Scientist: How does a small protein grip a surface where greasy side chains lie among charged ones? It has to cover the former without leaving the latter cut off from both water and polar partners. Our target is a DUF7718 family protein from Halomicroarcula, possibly a single domain of it, and the binder is a 71-residue minibinder.

The target sequence is: MAEKDYIKSAGLSHLRLRFHLVTSDGEVSEFLIQLEYNHQLVDAGPDSWCAIARFDHNPQAADGHDVTEEGLHLDLLNPDGSKYDVRRGFGPVLLGDCPTFCENYLLSRAERLLINYEQRNDILDGLFRS

The starting design is: NLSKSEELLEEFRRFASAGGDGEITEEEVEEFVEEFFREQGYDISDERNYRKAKAAAEILFRRYRYWKYNR

Co-folded model of the target and the binder:
Amino acid sequence: MAEKDYIKSAGLSHLRLRFHLVTSDGEVSEFLIQLEYNHQLVDAGPDSWCAIARFDHNPQAADGHDVTEEGLHLDLLNPDGSKYDVRRGFGPVLLGDCPTFCENYLLSRAERLLINYEQRNDILDGLFRS
Amino acid sequence: NLSKSEELLEEFRRFASAGGDGEITEEEVEEFVEEFFREQGYDISDERNYRKAKAAAEILFRRYRYWKYNR
Repeated sequence: MAEKDYIKSAGLSHLRLRFHLVTSDGEVSEFLIQLEYNHQLVDAGPDSWCAIARFDHNPQAADGHDVTEEGLHLDLLNPDGSKYDVRRGFGPVLLGDCPTFCENYLLSRAERLLINYEQRNDILDGLFRS
Repeated sequence: NLSKSEELLEEFRRFASAGGDGEITEEEVEEFVEEFFREQGYDISDERNYRKAKAAAEILFRRYRYWKYNR
């Protein structure tokens, strides 16, 4: 069993990609690949990284999803971690290709995902509350 | 009555429209937002207010660039 976990710049201020992958016998066992937003941009204080968009696969967990059965889906998240929306219809992506596909998908759309997150959560308005 | 963020967005739309088809630079957006903050009574010499103005400018410039080049 091997594990790969890293943080990568998404090319925008206060936005990063988290990549988590577990393989067993050379095959994908689970992954979590997400864009994270640092609310420190608008709230003074320490780093406050929250997920804004997430792909995951965790068939071993009780509430986990299996992309080989359900297909790949993208969770769009609220600041409190709850789901705002779930996107589907990514077509057939082989499980072994999913980690790379998900990473590229999020990085190529990071600006749009961030703008939508900022708009739907009134992030700009938060700068005037205090 | 408009919230301050709504006033900022309305003022920004007018600012961006007045430039015609010319490109607005990030520096021009920063100057616009700083002036807006001063007009609203924020002390820009306060580091916290300066950082908020820079954050607002970043958000506006990101939205402007995306709108202009991805629609």

Colleague: Every structure and effect on binding here comes from computation, not experiment. At the start, the binder's K4, S5, L8, F36, F37 and Y42 gather around the target's F128. The binder's third helix runs past the target's L127, L124, E118 and I115. Each mutant is built on, and compared with, the best design so far, the incumbent.

Scientist: Can A56S be regarded as beneficial for engaging the target?

Colleague: No, it is predicted to be detrimental. The binder's A56, in helix 3, only grazes the target's L124 and L127. Serine does likewise and also brushes F128. The contacts change little, but a hydroxyl may be costly among such nonpolar neighbours.

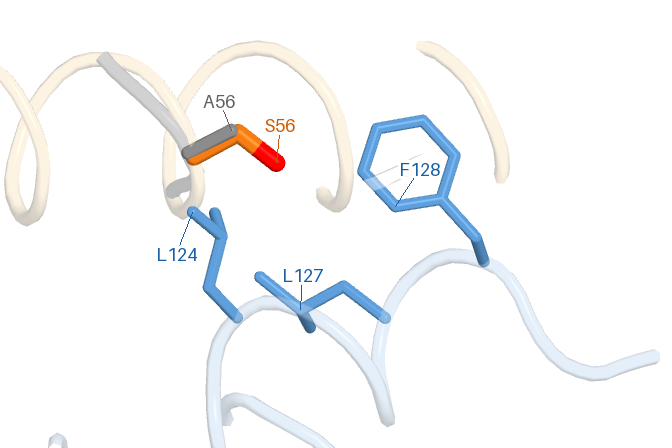
A56S beside the target's L124, L127 and F128, with the old side chain gray, the new one orange and target residues blue. Throughout, dashed lines are the polar contacts of just the one model drawn; the discussion ignores those that don't recur across predictions.

Scientist: Is the mutant with L8F and Y42I predicted to bind more strongly?

Colleague: No, it appears to bind more weakly in the prediction. In helix 1, F8 rests against the target's L124 and F128, as leucine does. In the binder's loop, however, I42 hardly reaches F128, which tyrosine covers. The binder's R48 gains contact with the target's A44, and its K52 hydrogen-bonds to the target's R129 backbone. Losing the ring at 42 may outweigh those gains, though the edits cannot be separated.

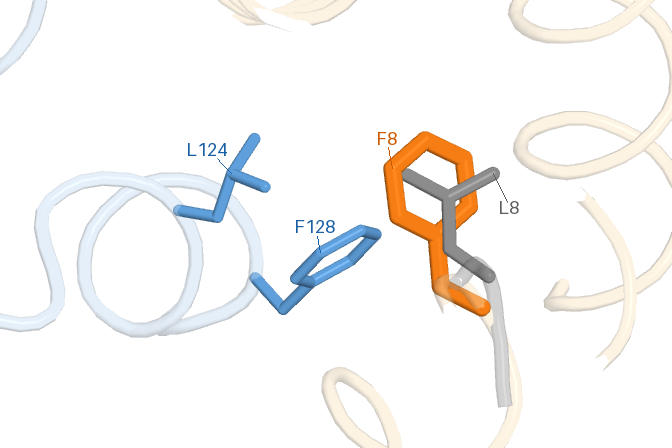
L8F with the target's L124 and F128.

Scientist: Do A55G and A56K together weaken or strengthen the grip?

Colleague: They greatly weaken the predicted grip, and no reliable bound arrangement emerges. In the incumbent, A55 sits against the target's L41 and L127. Glycine removes that methyl group and tends to loosen helices, while lysine brings a long, charged chain toward the target's leucines. Either could be responsible.

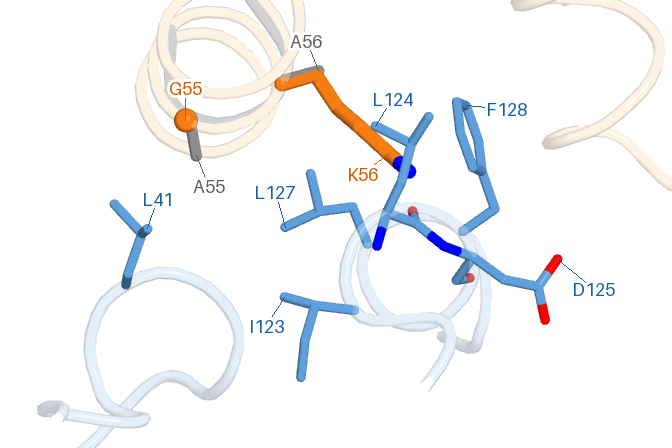
A56K and A55G laid onto the earlier design's pose, with the target's L41, I123, L124, D125, L127 and F128.

Scientist: What does R62L do to binding?

Colleague: It sharply weakens predicted binding. The binder's R62, in helix 3, lies along the target's E111, L114 and I115 and forms a salt bridge with E118. Leucine keeps that packing and adds the target's L12, but it cannot pair with a carboxylate. The binder's R63 takes up a bridge to E118, which apparently is no adequate substitute.

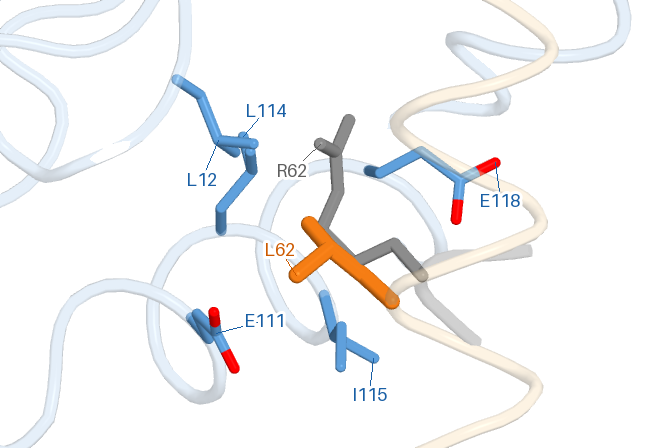
R62L with the target's L12, E111, L114, I115 and E118.

Scientist: Can K4Y be counted as a benefit?

Colleague: No, the computed effect is detrimental. At the start of helix 1, both lysine and tyrosine lean on the target's F128. With tyrosine, though, the binder's S5 loses contact with F128 and its K52 slips off the target's L127. The bulky ring may disturb how the surrounding residues settle.

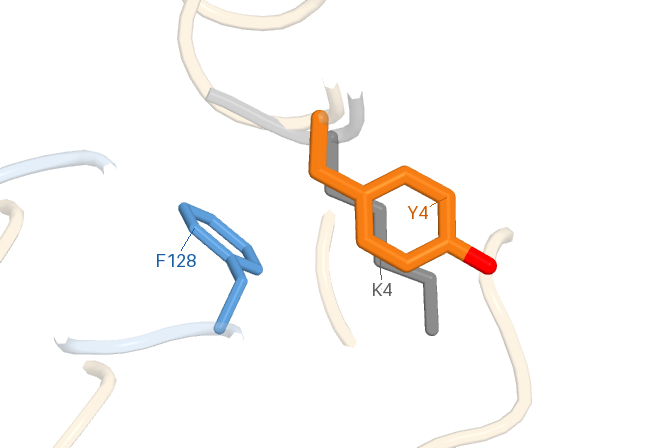
K4Y with the target's F128.

Scientist: Is the A56E mutant expected to bind more strongly?

Colleague: No, it is expected to bind far more weakly, and its placement is too uncertain to read contacts from. Serine, glutamate and the lysine-containing pair all fare worse than alanine here. I infer that this spot, close to the target's L124 and L127, has little tolerance for added size or polarity.

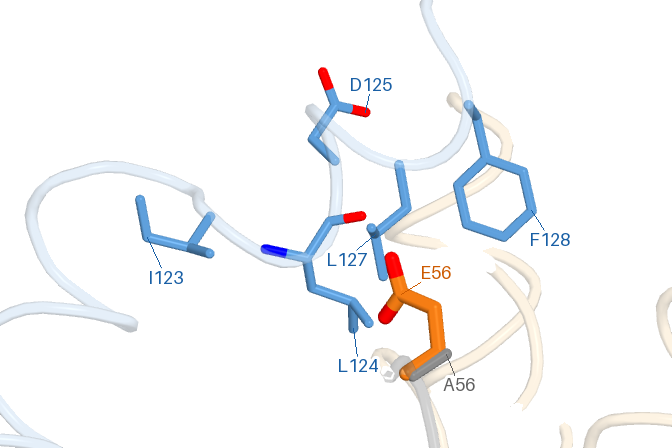
A56E laid onto the earlier design's pose, with the target's I123, L124, D125, L127 and F128.

Scientist: Does S3V loosen or tighten the hold on the target?

Colleague: It loosens the modelled hold. The binder's S3, just before helix 1, lightly touches the target's D125. Valine makes no lasting contact, and the binder's R63 also parts from the target's Q119. Serine often caps the beginning of a helix with its hydroxyl, so valine may remove local structural support.

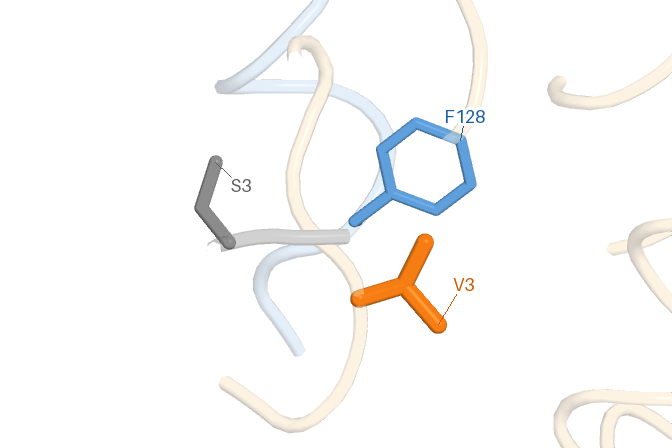
S3V, with the old binder laid onto the new pose and the target's F128 drawn.

Scientist: What does R62Y do to binding?

Colleague: It weakens predicted binding. Tyrosine meets the target's L12, E111 and L114 and hydrogen-bonds to E111, but gives up I115 and the salt bridge to E118. Elsewhere, the binder's E58 bonds to the target's H14 and its R63 reaches I115, while its L8 leaves the target's L124. Both replacements at 62 lose the charge pair, which suggests that it matters.

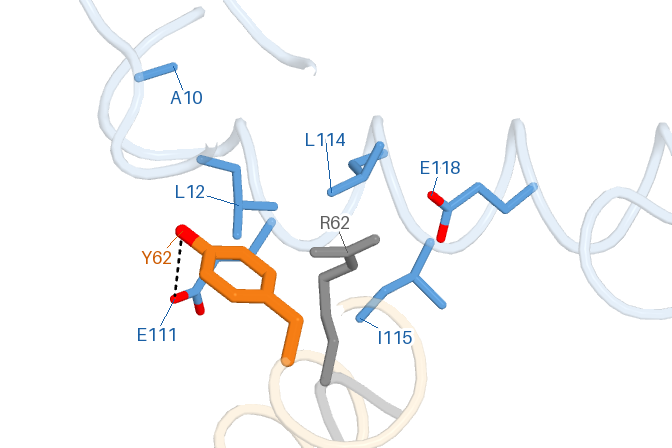
R62Y with the target's A10, L12, E111, L114, I115 and E118.

Scientist: Can K4R be regarded as helpful?

Colleague: No, it is predicted to be inconsequential. Arginine lies against the target's F128 much as lysine does, and both offer a flexible hydrocarbon stem with a positive tip. The starting design remains the incumbent.

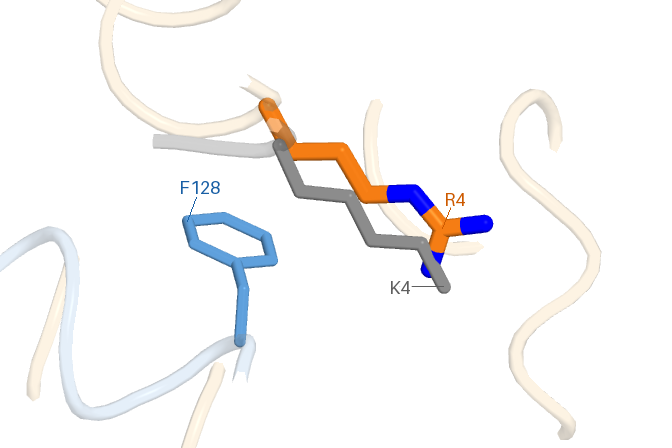
K4R with the target's F128.

Scientist: Is the Y42F mutant predicted to bind more strongly?

Colleague: Yes, its predicted binding is stronger, and it becomes the incumbent. The loop keeps an aromatic ring against the target's F128 and sheds only a hydroxyl, which may suit those nonpolar surroundings. The binder's K52 also gains a hydrogen bond to the target's R129 backbone. That bond appears in the L8F and Y42I mutant too, so it does not guarantee an improvement.

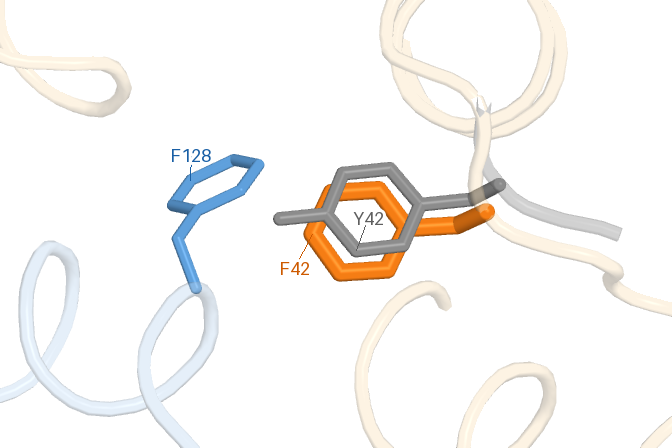
Y42F with the target's F128.

Scientist: With F42 in place, does I59L weaken or strengthen the grip?

Colleague: It weakens the computed grip. Either side chain, in the middle of helix 3, touches the target's E118 and L124, so the contacts do not explain the difference. The two isomers branch at different carbons, and isoleucine's shape may simply fit better.

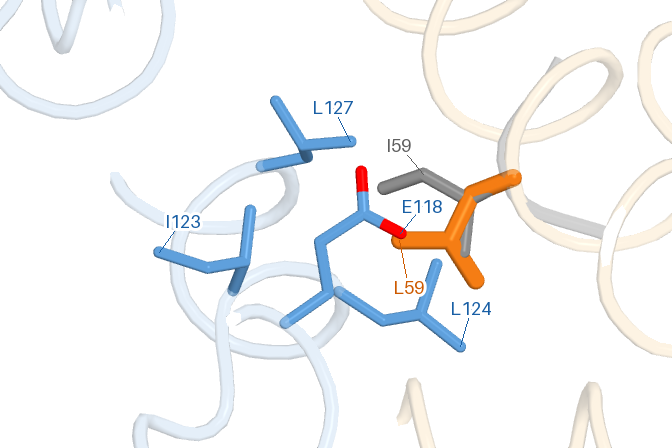
I59L with the target's E118, I123, L124 and L127.

Scientist: What do K52L and R63S together do to binding?

Colleague: They weaken it in the prediction. The binder's L52 keeps contact with the target's L127 and adds V42, but cannot hydrogen-bond to the R129 backbone. The short S63 only skims the target's I115 and Q119, whereas arginine rests against Q119. The binder's R48 and R51 find new partners at the target's V42 and D43, yet other packing disappears, including that of binder F42 on target F128. Neither edit can be blamed alone.

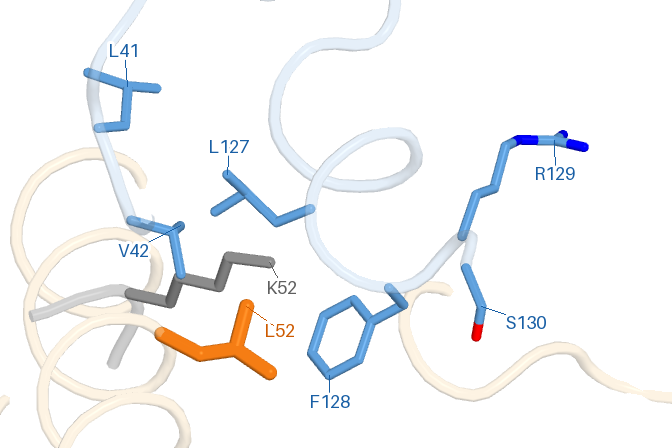
K52L with the target's L41, V42, L127, F128, R129 and S130.

Scientist: Can G20F with R48S be considered beneficial?

Colleague: No, the pair is predicted to be severely detrimental. Binder position 20 lies in a loop and has no stable target contact before or after. In helix 3, R48 just brushes the target's A44 and G45, and serine loses even that. The binder's A55 replaces its R51 against the target's L41, and its K52 loses the bond to the target's R129. These shifts hardly explain so large a drop. Perhaps the loop needs glycine's flexibility, but that edit is not isolated.

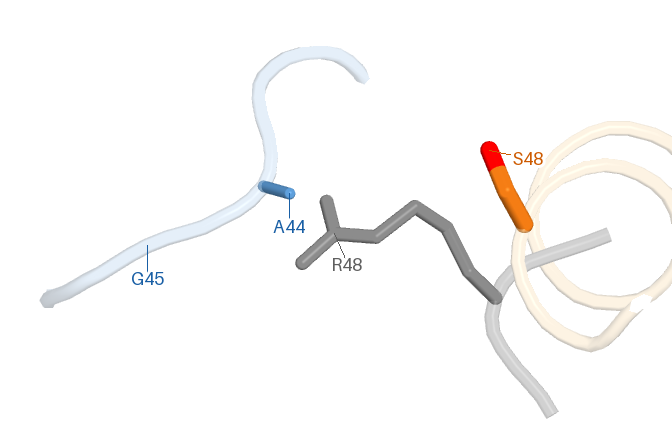
R48S with the target's A44 and G45.

Scientist: Is the mutant with K4N and Y66F expected to bind more strongly?

Colleague: No, it is expected to bind more weakly. The binder's N4 still touches the target's F128, and its F66, late in helix 3, still lies on the target's R112 and I115. The contacts offer no explanation. The cost could come from the shorter polar side chain at 4, the missing hydroxyl at 66, or both.

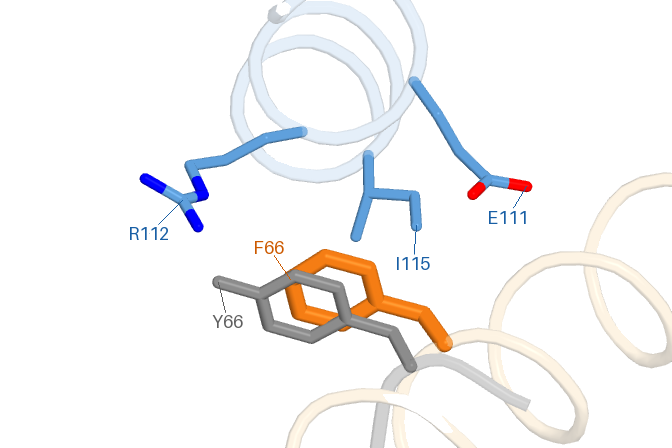
Y66F with the target's E111, R112 and I115.

Scientist: Do K4P and L60V loosen or tighten the hold?

Colleague: They tighten the predicted hold, and both join Y42F in the incumbent. Proline keeps the contact with the target's F128. Neither leucine nor valine at 60, in helix 3, steadily touches the target here, and the binder's L8 loses the target's L124, so the contacts do not account for the gain. Proline may stiffen the first turn of helix 1, and valine may alter how the helices sit together. The credit belongs to the pair.

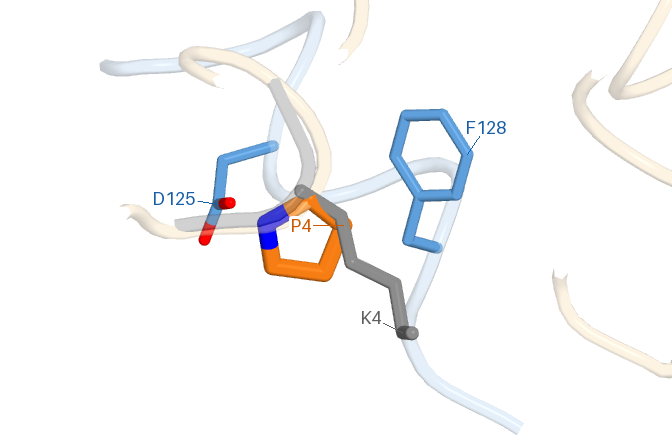
K4P with the target's D125 and F128.

Scientist: What does R63W do to binding?

Colleague: It strengthens predicted binding and is carried forward. Arginine at this helix 3 position rests only on the target's Q119. Tryptophan spreads across I115, E118, Q119 and L124 and hydrogen-bonds to E118. A broad ring with a polar NH plausibly suits this mix of greasy and acidic surface. The binder's L8 also regains the target's L124, and its S5 adds a backbone hydrogen bond to the target's D125, though some contacts go, including that of S5 with the target's F128.

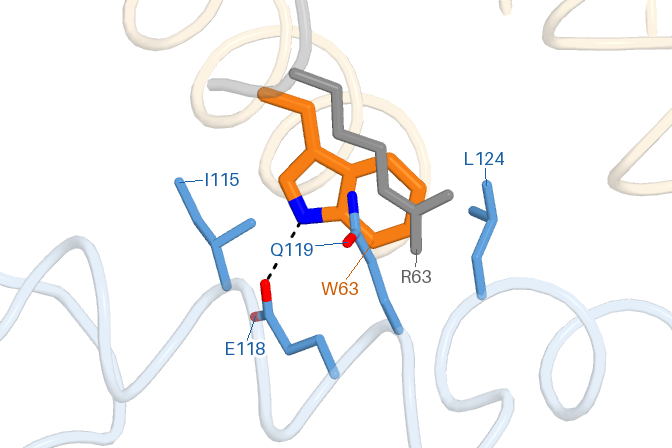
R63W with the target's I115, E118, Q119 and L124.

Scientist: Which design comes out best overall?

Colleague: The one carrying K4P, Y42F, L60V and R63W, which is predicted to bind far better than the start. Its sequence is: NLSPSEELLEEFRRFASAGGDGEITEEEVEEFVEEFFREQGFDISDERNYRKAKAAAEIVFRWYRYWKYNR

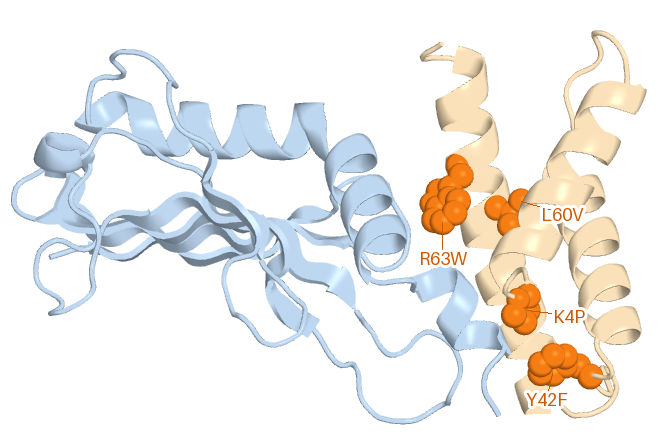
The whole final complex, with the target pale blue, the binder pale orange and the side chains that differ from the start as orange spheres.

Scientist: So what does this target want from a binder?

Colleague: The predictions favor a nonpolar cup around the target's F128, made from the binder's P4, L8, F36, F37 and F42, with phenylalanine preferred over tyrosine at 42. Beside it, the binder's L8, L9, I59 and, in the final complex, V60 cover the target's L124, although P4 and V60 are supported only as a pair. Along helix 3, the favored choices are small alanines at 55 and 56, isoleucine at 59, arginine at 62 to pair with the target's E118, and tryptophan at 63 to bond to that same glutamate while covering its surroundings.

Polar contacts line the rim of the modelled interface. The binder's S3 and S5 bond to the target's D125, its R48 pairs with the target's D43, and its K52 holds the target's R129 backbone. The predictions argue against polar or charged side chains at binder position 56, leucine or tyrosine at 62, leucine at 59, valine at 3 and tyrosine at 4. They also suggest caution with the binder's G20, R48, K52 and Y66, whose replacements fare worse but are seen only alongside other edits.